# Editing a minibinder against a WYL domain

A tryptophan on a loop marked one end of this binding site, which otherwise consisted mostly of β-strands. The target was a WYL domain-containing protein from Geodermatophilaceae, and the binder had 75 residues. All structures and outcomes here came from a predictive model, and nothing was measured.

Target sequence: MPDMASDLRRIDPPRVVQVQLDDGRWVEGFQDAWVRQSDGSWRASVSYRLDHEWGRGTHLAALPPERVRLAAILDSVKEL

Starting binder: SIDFDFEIFEKPDTVFIRDKDGNKVEIDKEKLNELLVKKFGDIVLKASAKGVSLSELIAENPAEFAKFFEKIFKQ

Predicted starting complex, target first:
């Protein structure tokens, strides 16, 4: 029986990332893991928040790596 | 799951959850907290002791909470 633990690589602690939305915008979020697909590829397990007129929603999604990038490295990295 | 997509909205007394297929669940925050303590135990209690909100805990652990929410929608 396949084990989900073998198809999940945790990132502990979760890291701050940017996530690309379907409209091309990049928003800030968190990544807690890589999850392996049935075809052998990996997706990032991420969360991000979007504001709506009626409130803020939290999204949880497994996204391909090209839709996820590291945010600014917090303690030691300066943006140019 | 591998291709999960959940949207969670926190209201004053309830949490609204929508999955990738458009199925919707609305659950009392008190009931959701009971289910999460039952499922995750110490993680939820330790987060509460550190002042981490439930929304923050969910946002920091998308893979674990996605598995949990999938079970809610599967029955």
């Amino acid at each position: 029986m396949p084990d989900m633990a073998s198809d999940l690589r945790r990132i502990d602690p979760p890291r701050v990332v940017q996530v690309q939305l379907d409209d091309g915008r990049w928003v800030e979020g968190f990544q807690d893991a890589w999850v392996r697909q049935s075809d052998g590829s990996w997706r990032a397990s991420v969360s991000y928040r979007l504001d709506h007129e009626w409130g803020r929603g939290t999204h949880l999604a497994a996204l391909p790596p090209e839709r996820v990038r590291l945010a600014a490295i917090l303690d030691s990295v300066k943006e140019l | 799951s591998i291709d999960f997509d959940f949207e969670i909205f926190e209201k004053p007394d309830t949490v609204f959850i929508r999955d990738k297929d458009g199925n919707k669940v609305e659950i009392d925050k008190e009931k959701l907290n009971e289910l999460l303590v039952k499922k995750f135990g110490d993680i939820v209690l330790k987060a509460s002791a550190k002042g981490v909100s439930l929304s923050e805990l969910i946002a920091e652990n998308p893979a674990e909470f996605a598995k949990f929410f999938e079970k809610i929608f599967k029955q």

At the start, the binder's first strand paired with the target backbone at Thr58, Leu60 and Ala62, and binder Phe9 rested on the loop tryptophan, Trp54. The binder's third and fourth helices lay against target Asp32, Ser45, Ser47 and Leu60. Each design below edited the baseline, the best binder up to that point, and was compared with it.

## 1. Glu7Val

Glu7, in the binder's first strand, hydrogen-bonded to target His52 and lay against His59. The calculation favored the edit, and Val7 entered the baseline. Valine gave up the hydrogen bond but packed on target Trp54 as well as His59. A nonpolar, β-branched residue probably suited both the strand and the neighboring rings.

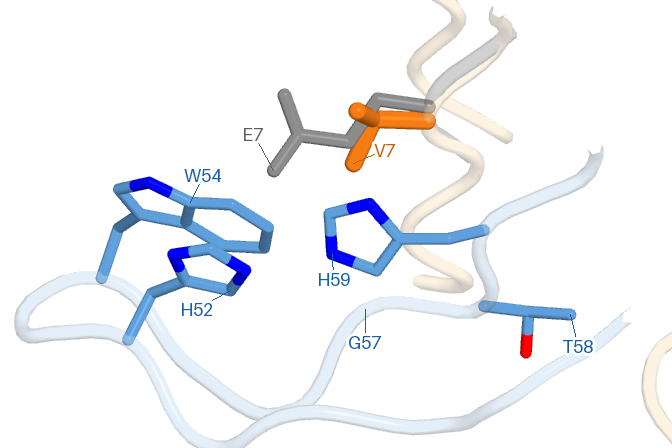
Glu7Val near target His52, Trp54 and His59, with the old side chain in gray, the new one in orange and target residues in blue. Only one of the repeated predictions is pictured each time, with dashes for its possible hydrogen bonds; the discussion ignores those that don't recur across predictions.

## 2. Asp3Phe + Ala63Gln

Binder loop residue Asp3 formed a salt bridge with target Arg43, while Ala63 in the fourth helix made backbone hydrogen bonds to target Asp32 and Ser45. This design was far less likely to bind, by the model. Phe3 merely packed on Arg43, and Gln63 kept the backbone bonds while contacting target Leu8 and Ser45. Losing a polar partner for Arg43 or placing an amide against leucine could have been costly, but the effects were not separated.

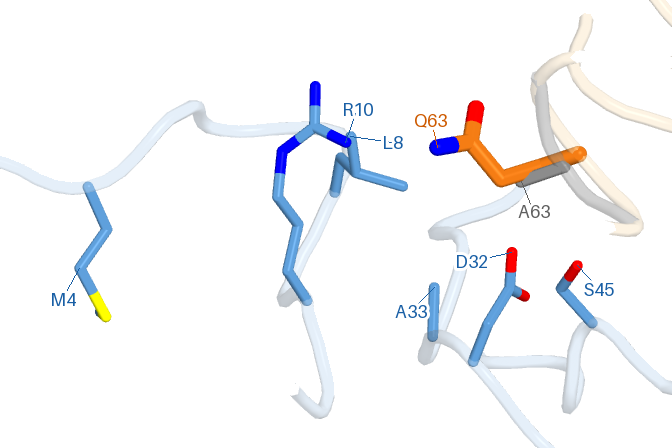
Ala63Gln with target Leu8, Asp32 and Ser45.

## 3. Asp3Asn

This edit removed the charge with which binder Asp3 paired with target Arg43. It was predicted to be harmless but no help, and the baseline stayed. Asn3 hydrogen-bonded to the same arginine, suggesting that a neutral polar contact was enough.

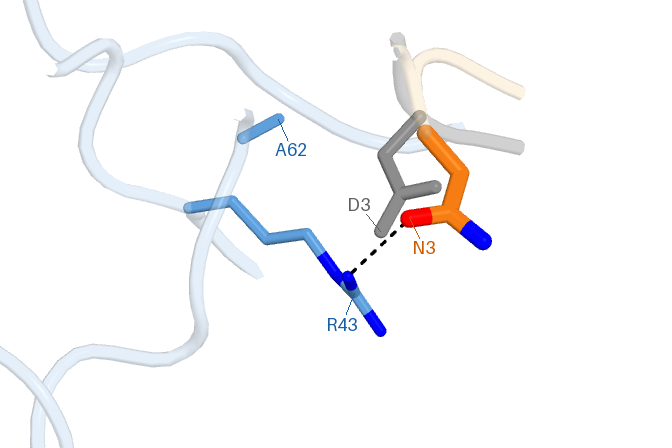
Asp3Asn beside target Arg43 and Ala62.

## 4. Asp3Trp + Ser55Gln

Asp3 held the salt bridge to target Arg43, and Ser55 in the binder's third helix only grazed target Arg49. The pair underperformed in silico. Trp3 packed on target Gln37, Gln55 hydrogen-bonded to target Thr58, and binder Glu64 packed on target Arg10. However, the salt bridge disappeared, as did the backbone bond between binder Phe4 and target Ala62. The bulky indole may have disturbed the strand pairing, though neither edit was tested alone.

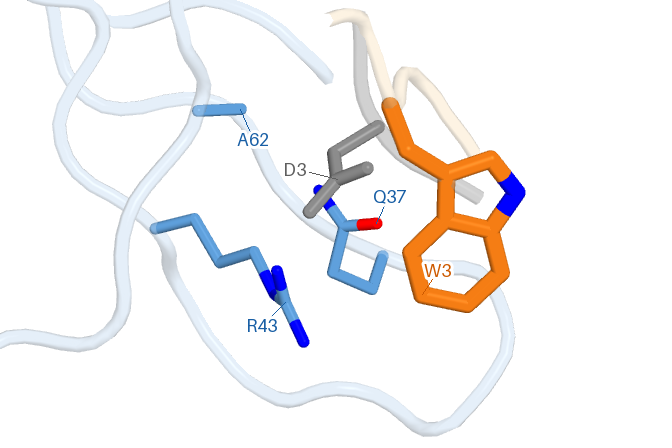
Asp3Trp with target Gln37, Arg43 and Ala62.

## 5. Glu56Asp

Glu56, in the binder's third helix, made only faint contact with target Arg49. Shortening it left predicted binding about the same. Asp56 did form a salt bridge with Arg49, but such pairs often gain little when they must compete with water.

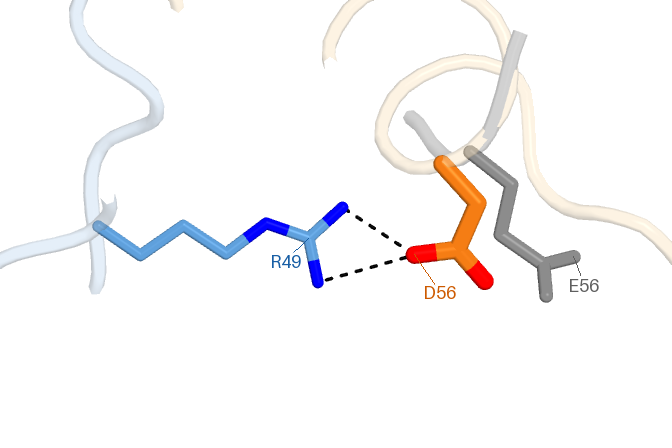
Glu56Asp beside target Arg49.

## 6. Asp3Asn + Ala63Phe

Binder Asp3 paired with target Arg43, and Ala63 held target Asp32 and Ser45 through backbone bonds. Together the edits were predicted to strengthen binding, and both joined Val7 in the baseline. Asn3 hydrogen-bonded to Arg43. Phe63 kept the backbone bonds and packed on target Leu8, Val35 and Ser45, while binder Pro62 lost contact with target Leu60.

Since Asp3Asn alone had been neutral, the gain probably came from Phe63. Its ring covered a largely nonpolar patch that alanine was too small to fill, including Val35, which the glutamine of design 2 had not engaged.

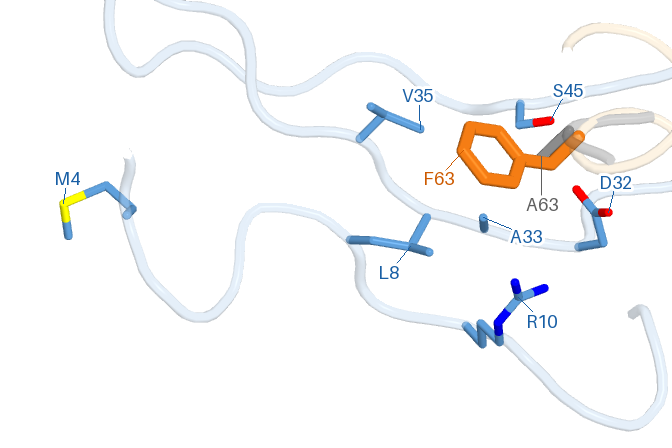
Ala63Phe among target Leu8, Asp32, Val35 and Ser45.

## 7. Lys11Tyr + Glu26Val

Neither Lys11, in a binder loop, nor Glu26, in its third strand, touched the target consistently. The calculation was indifferent to the pair. Tyr11 hydrogen-bonded to the backbone of target Trp54, and Val26 still had no stable partner. Binder Val7 traded Trp54 for target Gly57, Phe9 gained target His52 and Arg56, and Ile8 lost its packing on target Thr58. These exchanges may have roughly cancelled.

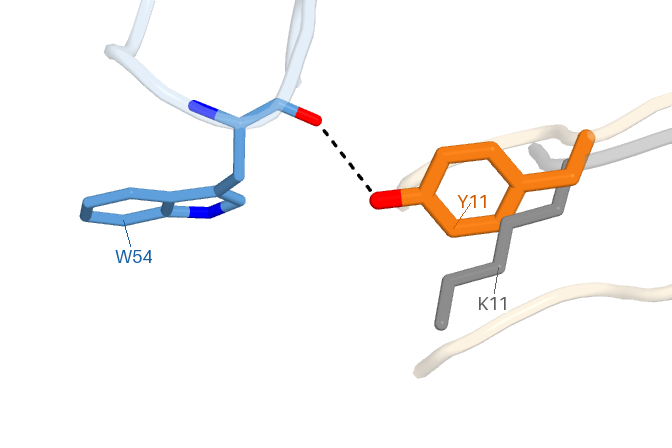
Lys11Tyr beside target Trp54.

## 8. Ile2Arg + Phe9Ile

Binder Ile2 packed on target Val35 and Gln37, with a backbone bond to the latter, and Phe9 covered target Trp54 and Gly55. The design performed on a par with the baseline in silico. Arg2 kept the Val35 contact and the backbone bond, Ile9 touched only Trp54, and binder Val7 slipped off that tryptophan. Both ends of the strand seemed tolerant of reduced packing.

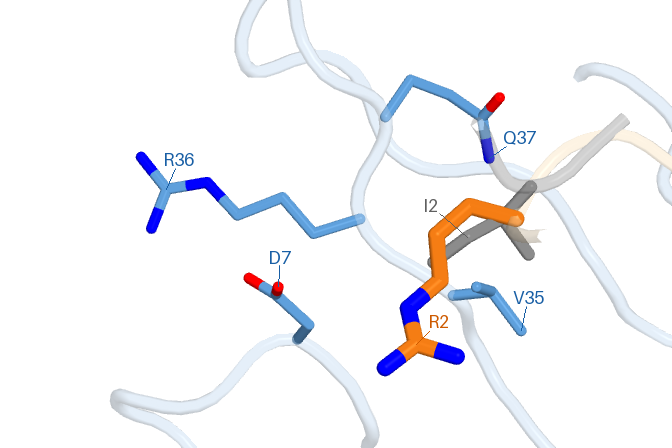
Ile2Arg near target Val35, Arg36 and Gln37.

## 9. Pro62Asn

Pro62, at the start of the binder's fourth helix, sat against target Asp32, Val46 and Ser47. Replacing it was predicted to weaken binding. Yet Asn62 retained that packing and added hydrogen bonds to Asp32, Ser47 and the backbone of target Phe30 and Ser45. Proline's rigidity may have mattered more, and the new bonds may not have repaid the cost of stripping water from an amide.

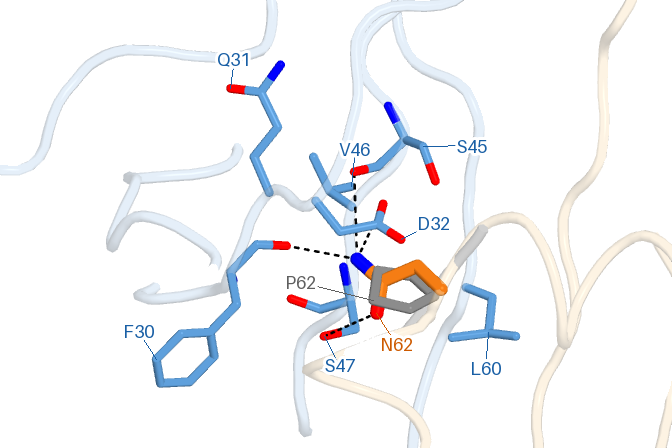
Pro62Asn among target Phe30, Asp32, Ser45, Val46 and Ser47.

## 10. Val7Ser + Phe9Ile

In the binder's first strand, Val7 touched target Trp54 and His59, and Phe9 touched Trp54 and Gly55. The calculation disfavored this combination. Ser7 kept only His59, and Ile9 only Trp54. Ile9 had been tolerated in design 8, so serine was the likelier cause. Val7 had lost Trp54 in other designs without penalty, which pointed to serine's weaker strand preference and smaller nonpolar surface more than to that one contact.

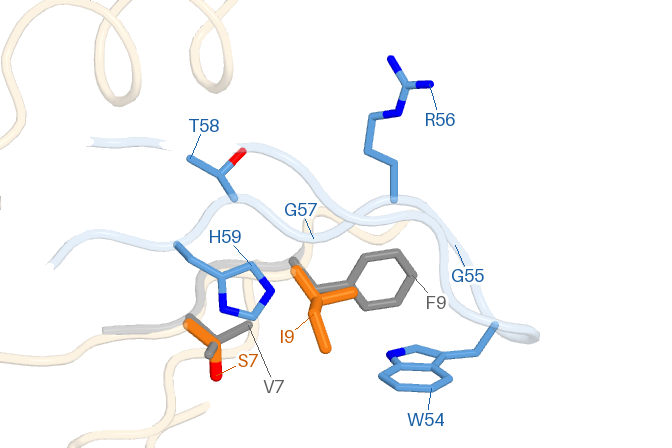
Val7Ser + Phe9Ile along the target segment from Trp54 to His59.

## 11. Lys11Tyr + Glu56Asp

Binder Lys11 and Glu56 both lacked a lasting target contact in the baseline. By the model, the edited binder was about as likely to bind. Tyr11 again bonded to the backbone of target Trp54, with the same shifts at Val7 and Phe9 as in design 7, and Asp56 bridged to target Arg49. Binder Lys67 also no longer sat near the like charge of target Arg10. These peripheral changes apparently added little even in combination.

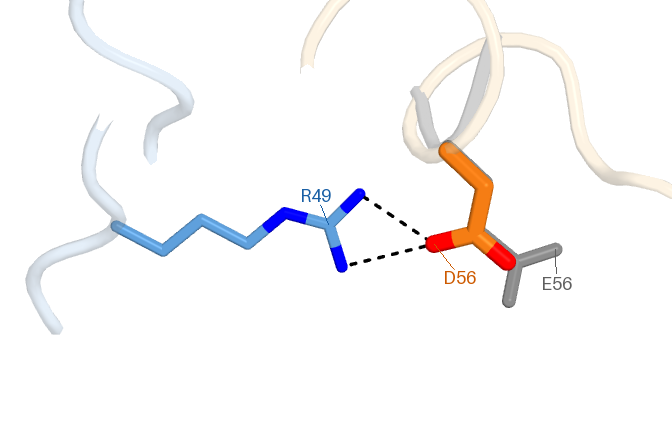
Glu56Asp with target Arg49.

## 12. Phe69Arg

Phe69, in the binder's fourth helix, packed on target Leu60. The edit was predicted to be very harmful. The model could not place this binder with confidence, so no new contacts could be assigned. A charge probably disrupted the hydrophobic cluster around Leu60, and perhaps the binder's own core.

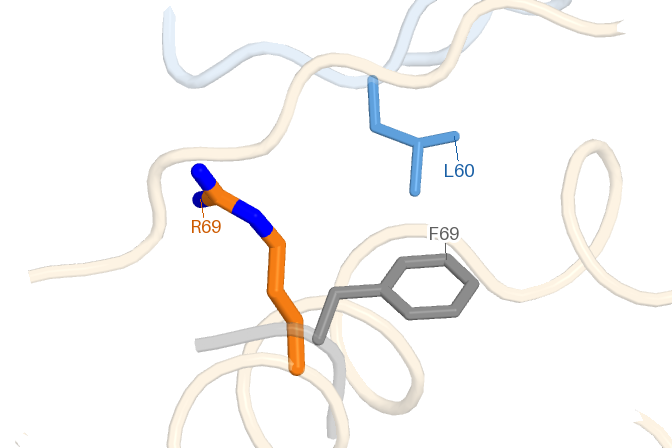
Phe69Arg near target Leu60, with the variant superimposed on the baseline's pose.

## 13. Glu64Asp

Glu64, also in the binder's fourth helix, formed a salt bridge with target Arg10. The shorter acid was neither favored nor disfavored by the calculation. Asp64 kept the bridge but approached the negative charge of target Asp32, while binder Lys67 moved away from Arg10. One repulsion may have replaced another.

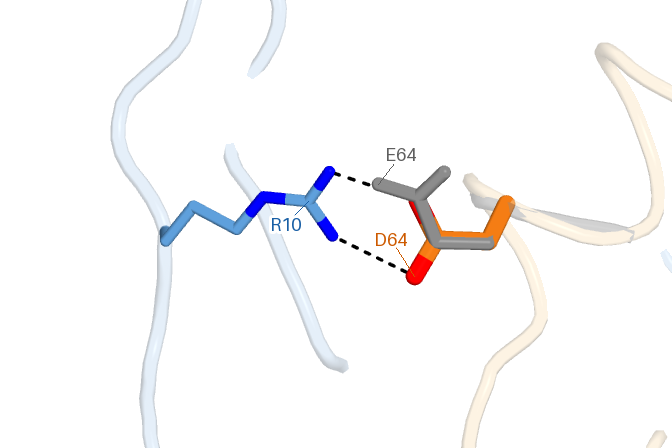
Glu64Asp beside target Arg10.

## 14. Asp5Lys

Asp5, in the binder's first strand, brushed target Leu60 and Ala61. Reversing its charge had no clear effect on predicted binding. Lys5 made only glancing contact with those residues and target Asp22, consistent with a side chain left mostly in solvent.

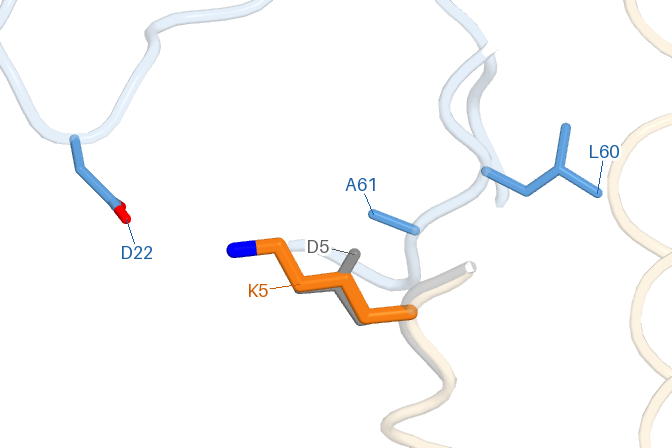
Asp5Lys near target Asp22, Leu60 and Ala61.

## 15. Glu60Asp

Glu60, in the binder's third helix, lay just within reach of target Pro14 and Asp32. The design matched the baseline in silico. Asp60 skimmed target Pro14 and Phe30, so neither acid appeared to contribute much.

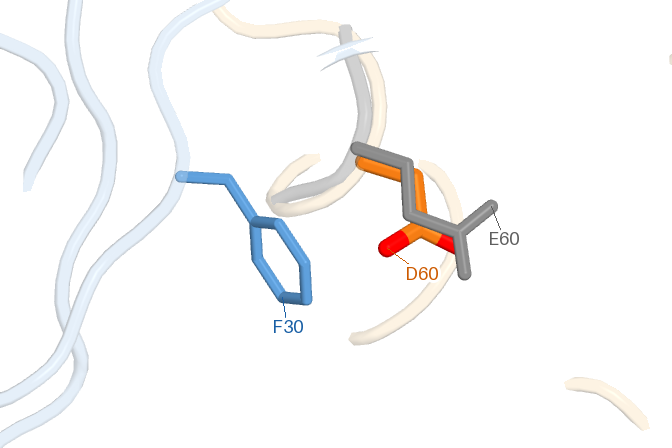
Glu60Asp near target Phe30.

## 16. Ala66Tyr

Ala66, in the binder's fourth helix, scarcely touched target Leu60. With tyrosine there, the binder was less likely to bind, by the model. Tyr66 made no better contact with Leu60. Binder Phe63 gained target Ala33, but Asn3 lost its bond to target Arg43 and Ile8 its packing on target Thr58. The large ring may have nudged the helix and strand out of position.

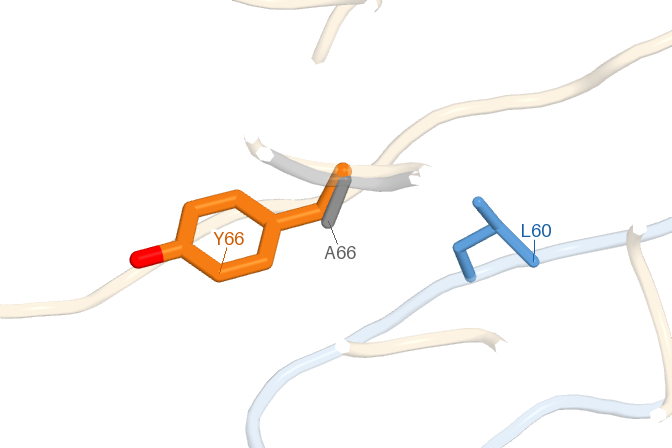
Ala66Tyr near target Leu60.

## 17. Asp5Glu

Binder Asp5 had only marginal contact with target Leu60 and Ala61. Lengthening it was predicted to be harmless, with no gain. Glu5 remained just as loosely associated, which, like the lysine result, suggested a permissive position.

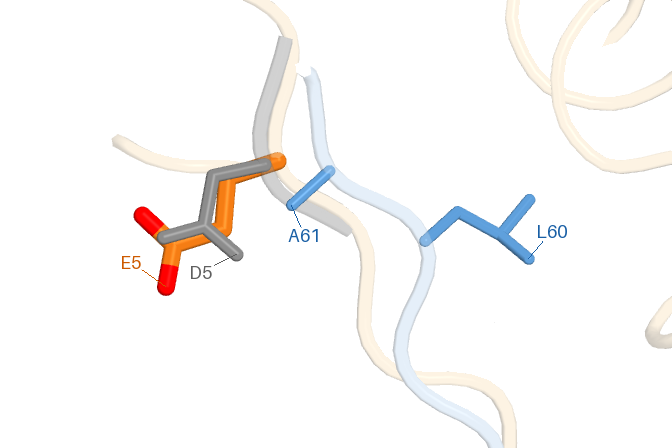
Asp5Glu near target Leu60 and Ala61.

## 18. Ile2Leu

Binder Ile2 lay on target Val35 and Gln37 and made a backbone bond to Gln37. The swap left predicted binding essentially unchanged. Leu2 kept only the Val35 packing, so the Gln37 contacts seemed dispensable.

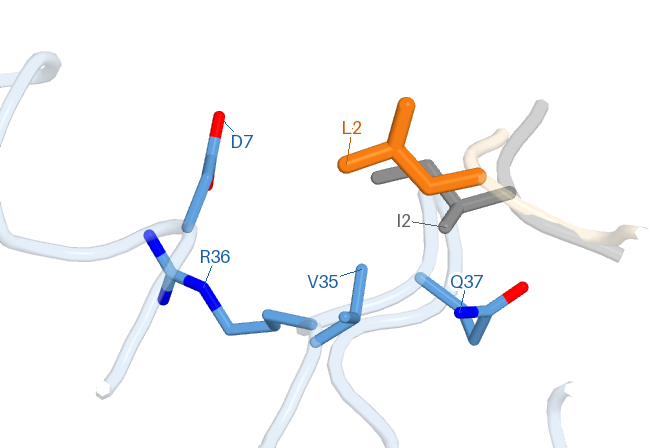
Ile2Leu near target Val35 and Gln37.

## The final binder

The best binder was design 6, carrying Asp3Asn + Glu7Val + Ala63Phe. It far outperformed the starting binder in silico, and its interface was predicted with confidence.

Final binder: SINFDFVIFEKPDTVFIRDKDGNKVEIDKEKLNELLVKKFGDIVLKASAKGVSLSELIAENPFEFAKFFEKIFKQ

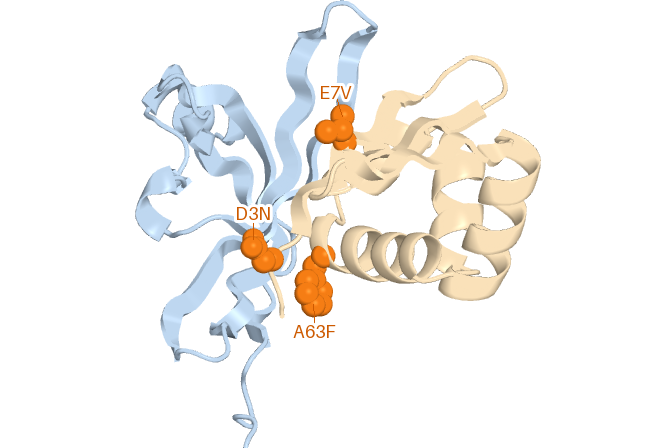
The final complex, with the target in pale blue, the binder in pale orange and the side chains changed from the start as orange spheres.

## What the predictions favored

The predictions favored a binder that paired its strand, through Phe4, Phe6 and Ile8, with the target backbone at Ala62, Leu60 and Thr58. Those side chains, along with binder Ile58 and Phe69, enclosed target Leu60 in a hydrophobic cluster. Binder position 7 did best with nonpolar, β-branched valine beside target His59. At the fourth helix, the model preferred rigid Pro62 and an aromatic ring at 63 over target Leu8, Val35 and Ser45.

Polar contacts allowed more latitude. Target Arg43 accepted aspartate or asparagine at binder position 3, and target Arg10 accepted either acid at 64. Extra polar bonds from binder positions 11 and 56 brought no predicted gain.

The clearest things to avoid were a charge at binder position 69, a bulky ring at 66 and asparagine at 62. Aromatics at 3 and serine at 7 were also suspect, though they appeared only alongside other edits.